The target was mouse cytochrome c oxidase subunit 5A, mitochondrial: SHGSHETDEEFDARWVTYFNKPDIDAWELRKGMNTLVGYDLVPEPKIIDAALRACRRLNDFASAVRILEVVKDKAGPHKEIYPYVIQELRPTLNELGISTPEELGLDKV

The starting antibody Fv, numbered sequentially along its heavy (H:) and light (L:) chains, was: VH: QVQLVQSGAEVKKPGASVKVSCKGSGYTRPLLYIHWVRQAPGQRLEWIGEILVFISGPKYNQKFKGRVTLTVDISASTAYMELSSLRSEDTAVYYCARSRLFKALDIWGQGTLVTVSS VL: DVVMTQSPLSLPVTPGEPASISCRSSQSLLDGFGINKLNWYLQKPGQSPQLLIYGGSNRASGVPDRFSGSGSGTDFTLKISRVEAEDVGVYYCMQYFEYPFTFGQGTKVEIK

Predicted structure:
Amino acid sequence: SHGSHETDEEFDARWVTYFNKPDIDAWELRKGMNTLVGYDLVPEPKIIDAALRACRRLNDFASAVRILEVVKDKAGPHKEIYPYVIQELRPTLNELGISTPEELGLDKV
Amino acid sequence: QVQLVQSGAEVKKPGASVKVSCKGSGYTRPLLYIHWVRQAPGQRLEWIGEILVFISGPKYNQKFKGRVTLTVDISASTAYMELSSLRSEDTAVYYCARSRLFKALDIWGQGTLVTVSS
Amino acid sequence: DVVMTQSPLSLPVTPGEPASISCRSSQSLLDGFGINKLNWYLQKPGQSPQLLIYGGSNRASGVPDRFSGSGSGTDFTLKISRVEAEDVGVYYCMQYFEYPFTFGQGTKVEIK
């Protein structure tokens, strides 16, 4: 439970470590993302960065796009959050060859 | 742990403005919210608004209809709430609080009493 | 605005006895991800509010396990299995499903 005495910094570090596990498998990636969705937050860019890198190691670009879509949905009425997150992640997205939903035309469907 | 320390009590006349400060740590986190909540004597808690610390983006309770302005000075690790055109019914203790998960206000300032009297 | 209604508004209890506080919302607080956007706070006499329960049922850091939250949608309950003297104060539910965020009237728990 999140009711332990975990600081914000410890929370972020734990999730970065979770996704940076070198041999993370598809089940662990999905479980981690589903758990984060359940905390009702927009994860810090460093956590999303680690999750995207895990998607790359697994060659799972569909999950990478879905992660970005979840960030957009979780931002809710704060429309400024998603562009900020994309800006912070742009070097990672370019490095990993990940296209955003917008670049793939998914935001217009 | 993060602590939120608010400025001291204020006595104001109707029509004036008040600016309450909320100094904390951890304002380097881009997706952190600072909320403002007030409590008039004997009354329930009332949410005033929230602001994202790093990327700015205040959301306000429309009850205050442009009388409230929320800002953050990241370099000073201080959030501010300014309430203008004060009325006697604005007499209350004003709290700042922060949230991350579940919009859960898990750390609160000590409160700032604002008294509006003629 | 979403209206939050608590009952009872006053709850005198004997130490060691259970207590139960109801919170009802004017609309469902359950979102499309299955999250109930409702939190519970305690304001002890002379103190700032403190978080007890988030997301309807999750205990906040440092909150004793005698506190539990349950319910979904429009009806939520906070239970204290064995009230202690330190539990006196006013309990508030708060919804964050839509702006503006709103609190219930408060339930004052006191030792009789």
């Amino acid at each position: 439970s999140h009711g332990s005495h975990e600081t914000d910094e410890e929370f972020d570090a734990r999730w970065v470590t979770y996704f940076n596990k070198p041999d993370i498998d598809a089940w662990e990636l999905r479980k981690g993302m589903n758990t984060l969705v359940g905390y009702d937050l927009v994860p810090e860019p460093k956590i999303i960065d680690a999750a995207l890198r895990a998607c790359r190691r697994l060659n799972d670009f569909a999950s990478a796009v879905r992660i970005l879509e979840v960030v957009k949905d979780k931002a809710g009425p704060h429309k400024e959050i998603y562009p900020y997150v994309i800006q912070e992640l742009r070097p990672t997205l370019n490095e990993l060859g990940i296209s955003t939903p917008e670049e793939l035309g998914l935001d217009k469907v | 742990q993060v602590q939120l320390v608010q400025s001291g009590a204020e006595v104001k006349k109707p029509g004036a403005s008040v600016k309450v400060s909320c100094k904390g740590s951890g304002y380097t986190r881009p997706l952190l919210y600072i909320h403002w909540v007030r409590q008039a004597p004997g009354q329930r808690l009332e949410w005033i608004g929230e602001i994202l610390v790093f990327i700015s983006g205040p959301k306000y309770n429309q009850k205050f209809k442009g009388r409230v302005t929320l800002t953050v000075d990241i370099s000073a690790s201080t959030a501010y709430m300014e309430l203008s055109s004060l009325r006697s019914e604005d007499t209350a203790v004003y709290y700042c609080a922060r949230s991350r998960l579940f919009k859960a206000l898990d750390i609160w300032g000590q409160g700032t009493l604002v008294t509006v009297s003629s | 605005d979403v209206v939050m209604t608590q009952s009872p508004l006053s709850l005198p209890v004997t130490p060691g006895e259970p207590a139960s506080i109801s919170c009802r919302s004017s609309q469902s607080l359950l979102d499309g991800f299955g999250i109930n956007k409702l939190n519970w706070y305690l304001q002890k006499p002379g103190q700032s509010p403190q978080l007890l329960i988030y997301g309807g049922s999750n205990r906040a850091s440092g909150v004793p396990d005698r506190f539990s939250g349950s319910g979904s949608g429009t009806d939520f309950t906070l239970k204290i299995s064995r009230v202690e003297a330190e539990d006196v104060g006013v309990y508030y539910c708060m919804q964050y499903f839509e702006y503006p965020f709103t609190f219930g009237q408060g339930t004052k728990v006191e030792i009789k």

Every structure and effect on binding described here was computed, not measured.

## Mutant 1: H:Leu52, H:Lys103 and L:Tyr96

This mutant combined H:p.Leu52Phe, H:p.Lys103Ser and L:p.Tyr96Arg. H:Leu52 had rested against His78, Glu80 and Ile81 (target residues carry no prefix), H:Lys103 had grazed His78, and L:Tyr96 had hydrogen-bonded to Asp40.

The combination was predicted to be neutral, so the starting design remained the baseline. In a shifted pose, H:Phe52 met Glu80 and Tyr84, H:Ser103 made little contact, and L:Arg96 formed a salt bridge with Asp40. H:Arg29 lost its bridge to Asp12, so gains and losses may have cancelled.

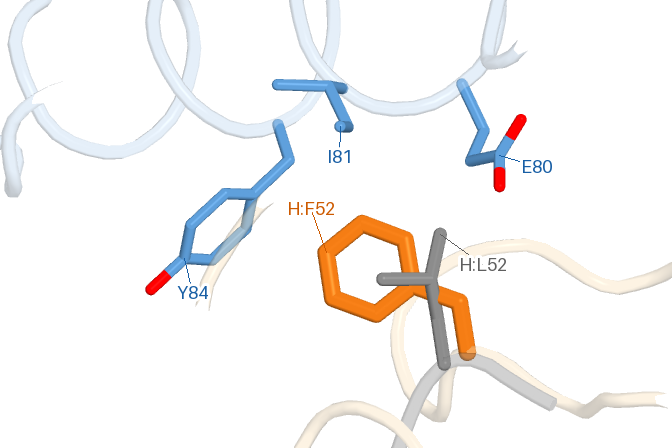
H:p.Leu52Phe, with the old binder overlaid on the new pose: old side chain gray, new orange, and target Glu80, Ile81 and Tyr84 blue. Dashes in these pictures mark polar contacts in a single prediction; the text goes by what most predictions agree on, which may be fewer bonds.

## Mutant 2: L:Tyr99

L:p.Tyr99Ala removed a side chain that lay against Pro77 and hydrogen-bonded to His78. Predicted affinity hardly moved, and the baseline stood. Alanine made no lasting target contact, but H:Lys103 picked up a hydrogen bond to His78, perhaps compensating.

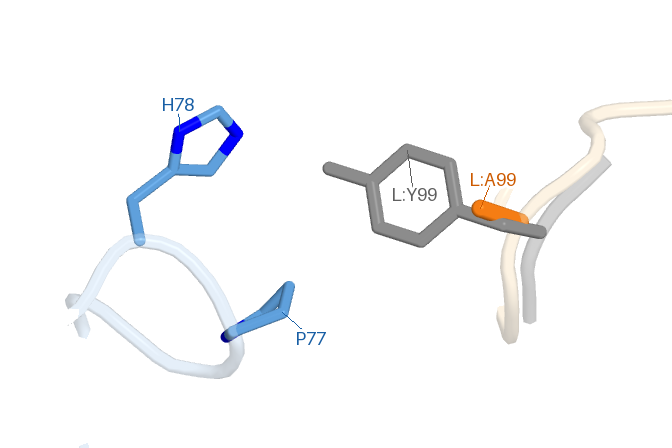
L:p.Tyr99Ala beside target Pro77 and His78.

## Mutant 3: H:Pro30, H:Leu31 and H:Arg100

H:p.Pro30His, H:p.Leu31Asn and H:p.Arg100Tyr came together. The proline had touched Glu44 and Tyr84, the leucine had contacted Val42, Glu44 and Ile81, and the arginine had paired with Asp8.

The mutant came out behind in the prediction and was dropped. All three new residues made hydrogen bonds: H:His30 to Glu44 and Tyr84, H:Asn31 to the Val42 and Pro43 backbone, and H:Tyr100 to Asp12. These may not have repaid the lost salt bridges from H:Arg100 to Asp8 and H:Arg29 to Glu44, though no single substitution could be blamed.

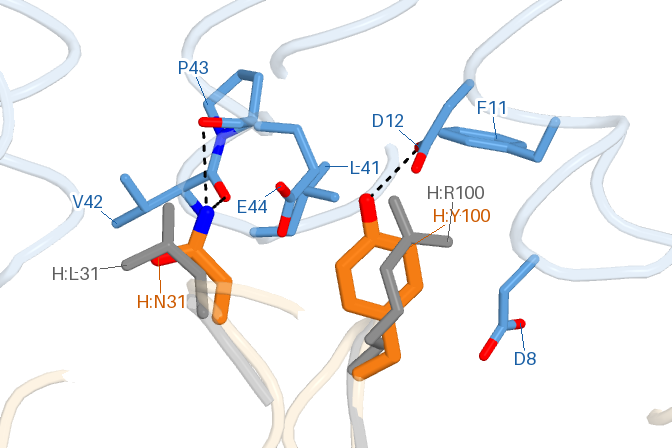
H:p.Leu31Asn and H:p.Arg100Tyr near target Asp8, Asp12, Val42 and Glu44.

## Mutant 4: H:Leu52, H:Phe54 and H:Leu101

H:p.Leu52Phe was combined with H:p.Phe54Arg and H:p.Leu101Ala. In the baseline, H:Leu52 contacted His78, Glu80 and Ile81, H:Phe54 only brushed Tyr84, and H:Leu101 leaned on Tyr39 and Leu41.

The set was predicted to stabilize the complex and became the baseline. H:Phe52 covered Glu80, Ile81 and Tyr84, H:Arg54 lay against Tyr84 and hydrogen-bonded to it, and H:Ala101 touched Val42. Fuller engagement of the helix bearing Tyr84 plausibly helped, but the credit belonged to the group.

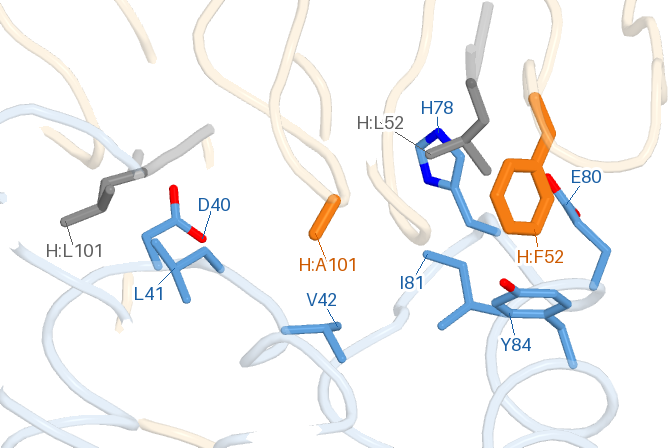
H:p.Leu52Phe and H:p.Leu101Ala with target Leu41, Val42, Glu80, Ile81 and Tyr84.

## Mutant 5: H:Leu31

H:p.Leu31His replaced a leucine now nestled among Val42, Glu44, Pro45, Tyr84 and Val85. The mutant finished level in the prediction and was not kept. Histidine retained the bond from its own backbone to Glu44 and added hydrogen bonds to the Val42 and Pro43 backbone, which apparently balanced the packing lost at Tyr84 and Val85.

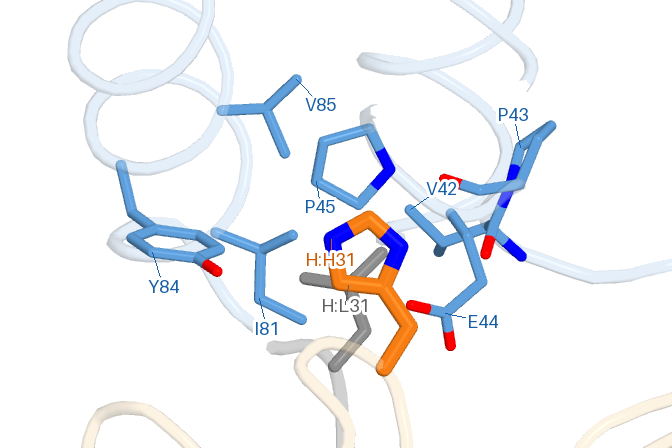
H:p.Leu31His among target Val42, Pro43, Glu44 and Tyr84.

## Mutant 6: L:Tyr96

L:p.Tyr96Arg, this time alone, replaced the tyrosine that touched and hydrogen-bonded to Asp40. Predicted affinity rose slightly, and the substitution joined the baseline.

The arginine only skimmed His78 and formed no salt bridge here, so its own contacts did not explain the gain. Extra positive charge near an acidic surface may have helped, as may a new bridge between H:Arg100 and Glu44.

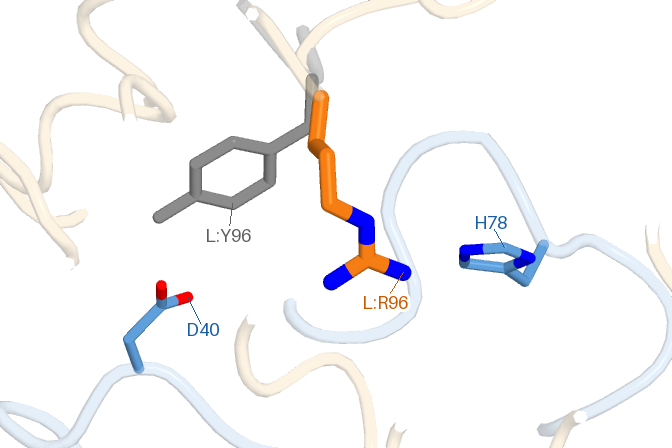
L:p.Tyr96Arg with target Asp40 and His78.

## Mutant 7: H:Glu50

H:p.Glu50Gln took the charge off a residue hydrogen-bonded to His78. It was predicted to be neutral, and glutamate stayed. Glutamine bonded to the same histidine, suggesting that this contact needed a polar partner more than a negative charge.

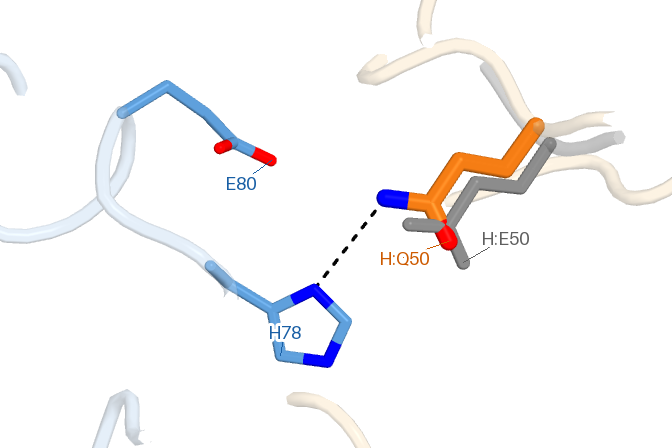
H:p.Glu50Gln near target His78 and Glu80.

## Mutant 8: H:Pro30, H:Ala101 and H:Lys103

This mutant carried H:p.Pro30Val, H:p.Ala101Trp and H:p.Lys103Asn. Beforehand, the proline sat against Pro45 and Tyr84, the alanine shared a backbone hydrogen bond with Val42, and the lysine rested on Leu41.

Together they were predicted to diminish binding, and none was retained. H:Val30 kept the proline's packing, H:Trp101 reached Phe11 and moved its backbone bond to Leu41, and H:Asn103 bonded to Asp40. H:Arg100 lost salt bridges to Asp12 and Glu44. Fitting the bulky tryptophan may have disturbed this loop, although its effect was not isolated.

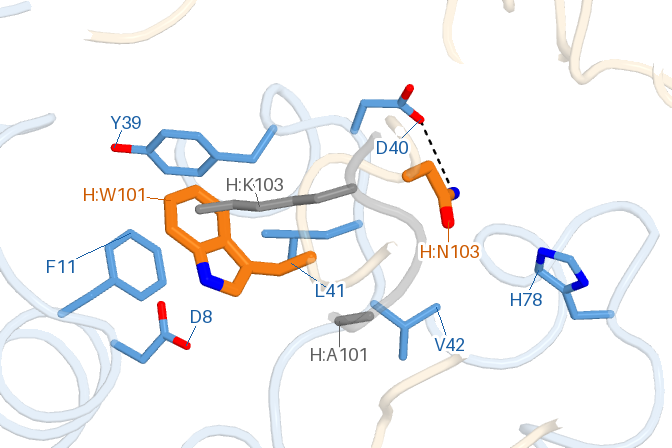
H:p.Ala101Trp and H:p.Lys103Asn beside target Phe11, Asp40, Leu41 and Val42.

## Mutant 9: L:Gly55

L:p.Gly55His added a side chain where glycine had scarcely reached Asp40. Predicted affinity fell sharply, leaving the baseline unchanged. The histidine pressed against Asp40 and may have crowded it or shielded its charge from water without supplying a salt bridge. The contacts alone did not account for so large a loss.

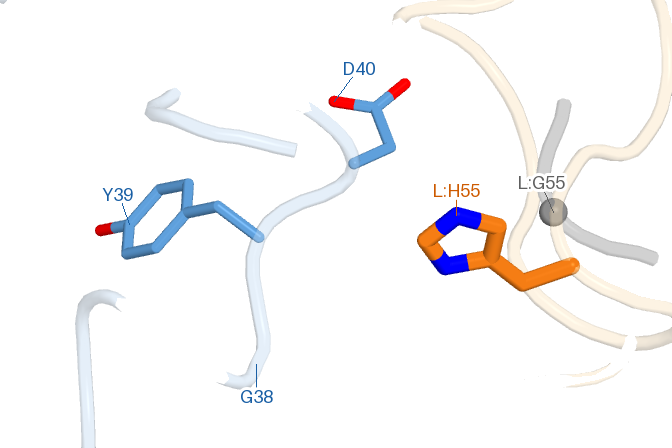
L:p.Gly55His next to target Gly38, Tyr39 and Asp40.

## Mutant 10: H:Lys103

H:p.Lys103Ser, on its own, shortened the side chain lying on Leu41. It was predicted to boost binding and was carried forward.

Serine made only glancing contact with Asp40 and Leu41, but L:Arg96 now formed a salt bridge with Asp40, and L:Tyr54 settled against the same aspartate. The smaller residue probably let the light chain close in. The same substitution had been part of neutral mutant 1, a reminder that a combination can mask what one change offers.

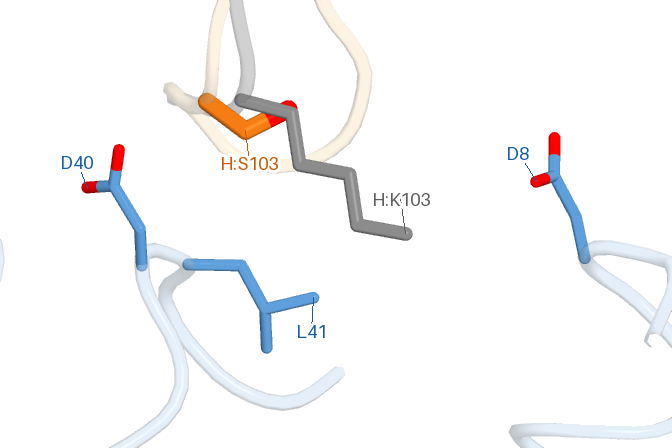
H:p.Lys103Ser with target Asp8, Asp40 and Leu41.

## Mutant 11: H:Arg98

H:p.Arg98Asn replaced an arginine salt-bridged to Asp8. The substitution was predicted to destabilize the complex and was discarded. The shorter, uncharged asparagine found no stable target partner, and H:Asp106 now lay close to Asp8. An attraction seemed to have given way to repulsion between acids.

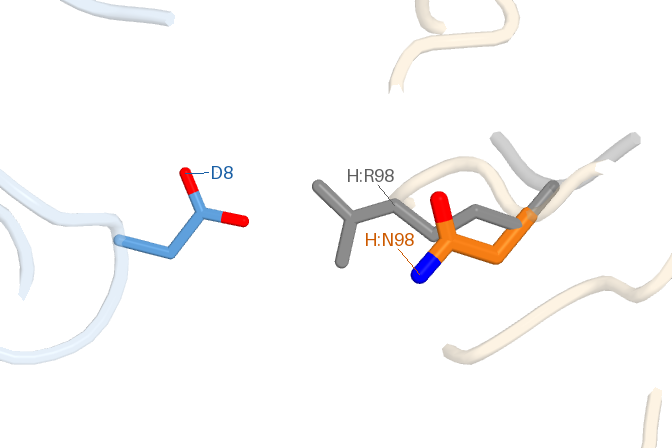
H:p.Arg98Asn and target Asp8.

## Mutant 12: H:Phe102

H:p.Phe102Gly removed an aromatic ring that contacted Val42 and His78. This mutant came out ahead in the prediction and became the baseline.

Glycine itself only brushed Asp40, Leu41 and Val42, while neighboring H:Ala101 gained contact with Ile81 and H:Arg29 with Asp8. Less bulk or greater backbone freedom may have let the loop seat better. A side chain can touch the target and still cost more than it contributes.

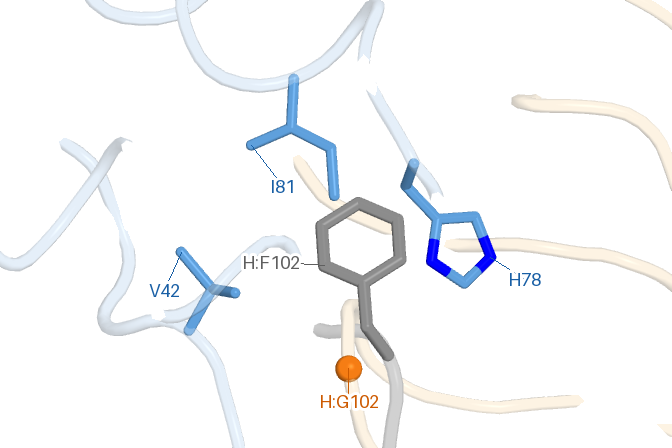
H:p.Phe102Gly near target Val42, His78 and Ile81.

## Mutant 13: H:Leu31

H:p.Leu31Tyr enlarged the residue that sat among Val42, Glu44, Pro45, Tyr84 and Val85 and bonded to Glu44 through its backbone. It was predicted to be deleterious, so leucine remained.

Like histidine earlier, tyrosine hydrogen-bonded to the Val42 and Pro43 backbone. Unlike histidine, it lost the bond to Glu44, suggesting that the larger ring displaced the binder's loop.

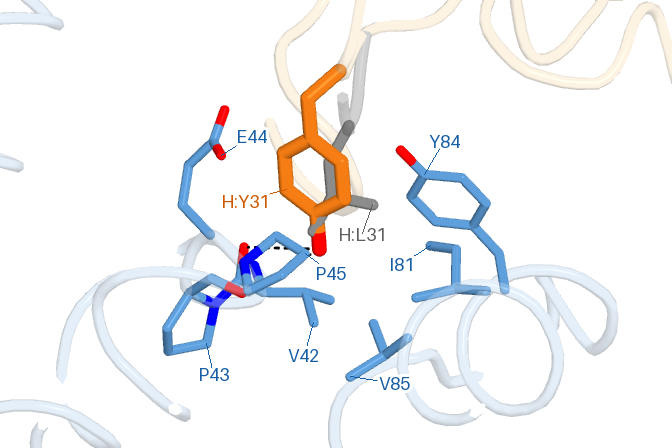
H:p.Leu31Tyr among target Val42, Pro43, Glu44 and Tyr84.

## Mutant 14: H:Ser56

H:p.Ser56Gly altered a residue with no persistent target contact. Predicted affinity was essentially unchanged, and the baseline was kept. Glycine did not engage the target either, which probably explained the indifference.

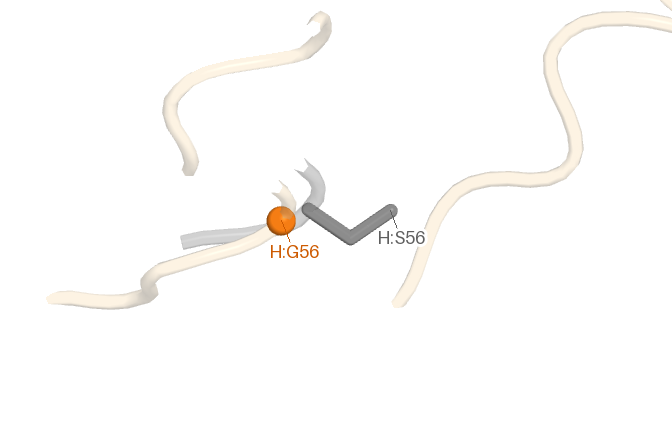
H:p.Ser56Gly, with no target residue close enough to draw.

## What the predictions favored

The best design was mutant 12, which came out far ahead of the start in the prediction. It carried H:p.Leu52Phe, H:p.Phe54Arg, H:p.Leu101Ala, H:p.Phe102Gly, H:p.Lys103Ser and L:p.Tyr96Arg.

Its sequence was: VH: QVQLVQSGAEVKKPGASVKVSCKGSGYTRPLLYIHWVRQAPGQRLEWIGEIFVRISGPKYNQKFKGRVTLTVDISASTAYMELSSLRSEDTAVYYCARSRAGSALDIWGQGTLVTVSS VL: DVVMTQSPLSLPVTPGEPASISCRSSQSLLDGFGINKLNWYLQKPGQSPQLLIYGGSNRASGVPDRFSGSGSGTDFTLKISRVEAEDVGVYYCMQRFEYPFTFGQGTKVEIK

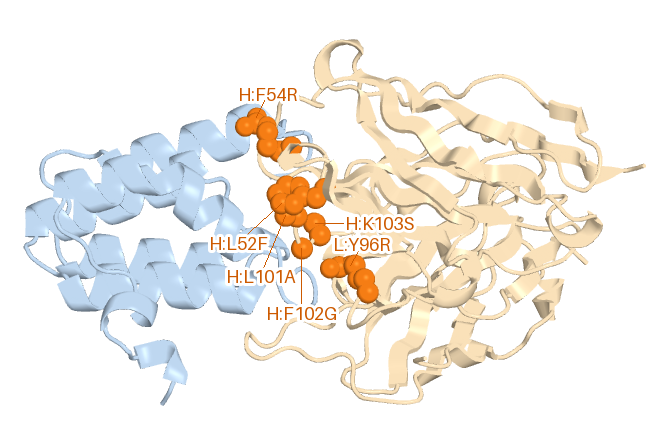
The final complex, with the target pale blue, the binder pale orange and side chains differing from the start as orange spheres.

The predictions favored positive side chains facing the target's acids. In the final model, H:Arg98 and H:Arg100 paired with Asp8, H:Arg29 with Glu9, Asp12 and Glu44, and L:Lys37 and L:Arg96 with Asp40.

They also favored close packing around Tyr84, supplied by H:Pro30, H:Leu31, H:Phe52 and H:Ile55, with a hydrogen bond from H:Arg54. A medium-sized residue suited H:31, where leucine and histidine fared alike. At H:50, glutamate or glutamine served His78, while L:Tyr99 and H:Ser56 tolerated trimming.

Small residues were preferred at H:101 to H:103, opposite the target loop from Asp40 to Val42, most clearly glycine at H:102 and serine at H:103. The predictions argued against losing the arginine at H:98, placing tyrosine at H:31 and, especially, replacing L:Gly55 with histidine beside Asp40. Extra hydrogen bonds did not reliably raise predicted affinity when they came at the expense of salt bridges or fit.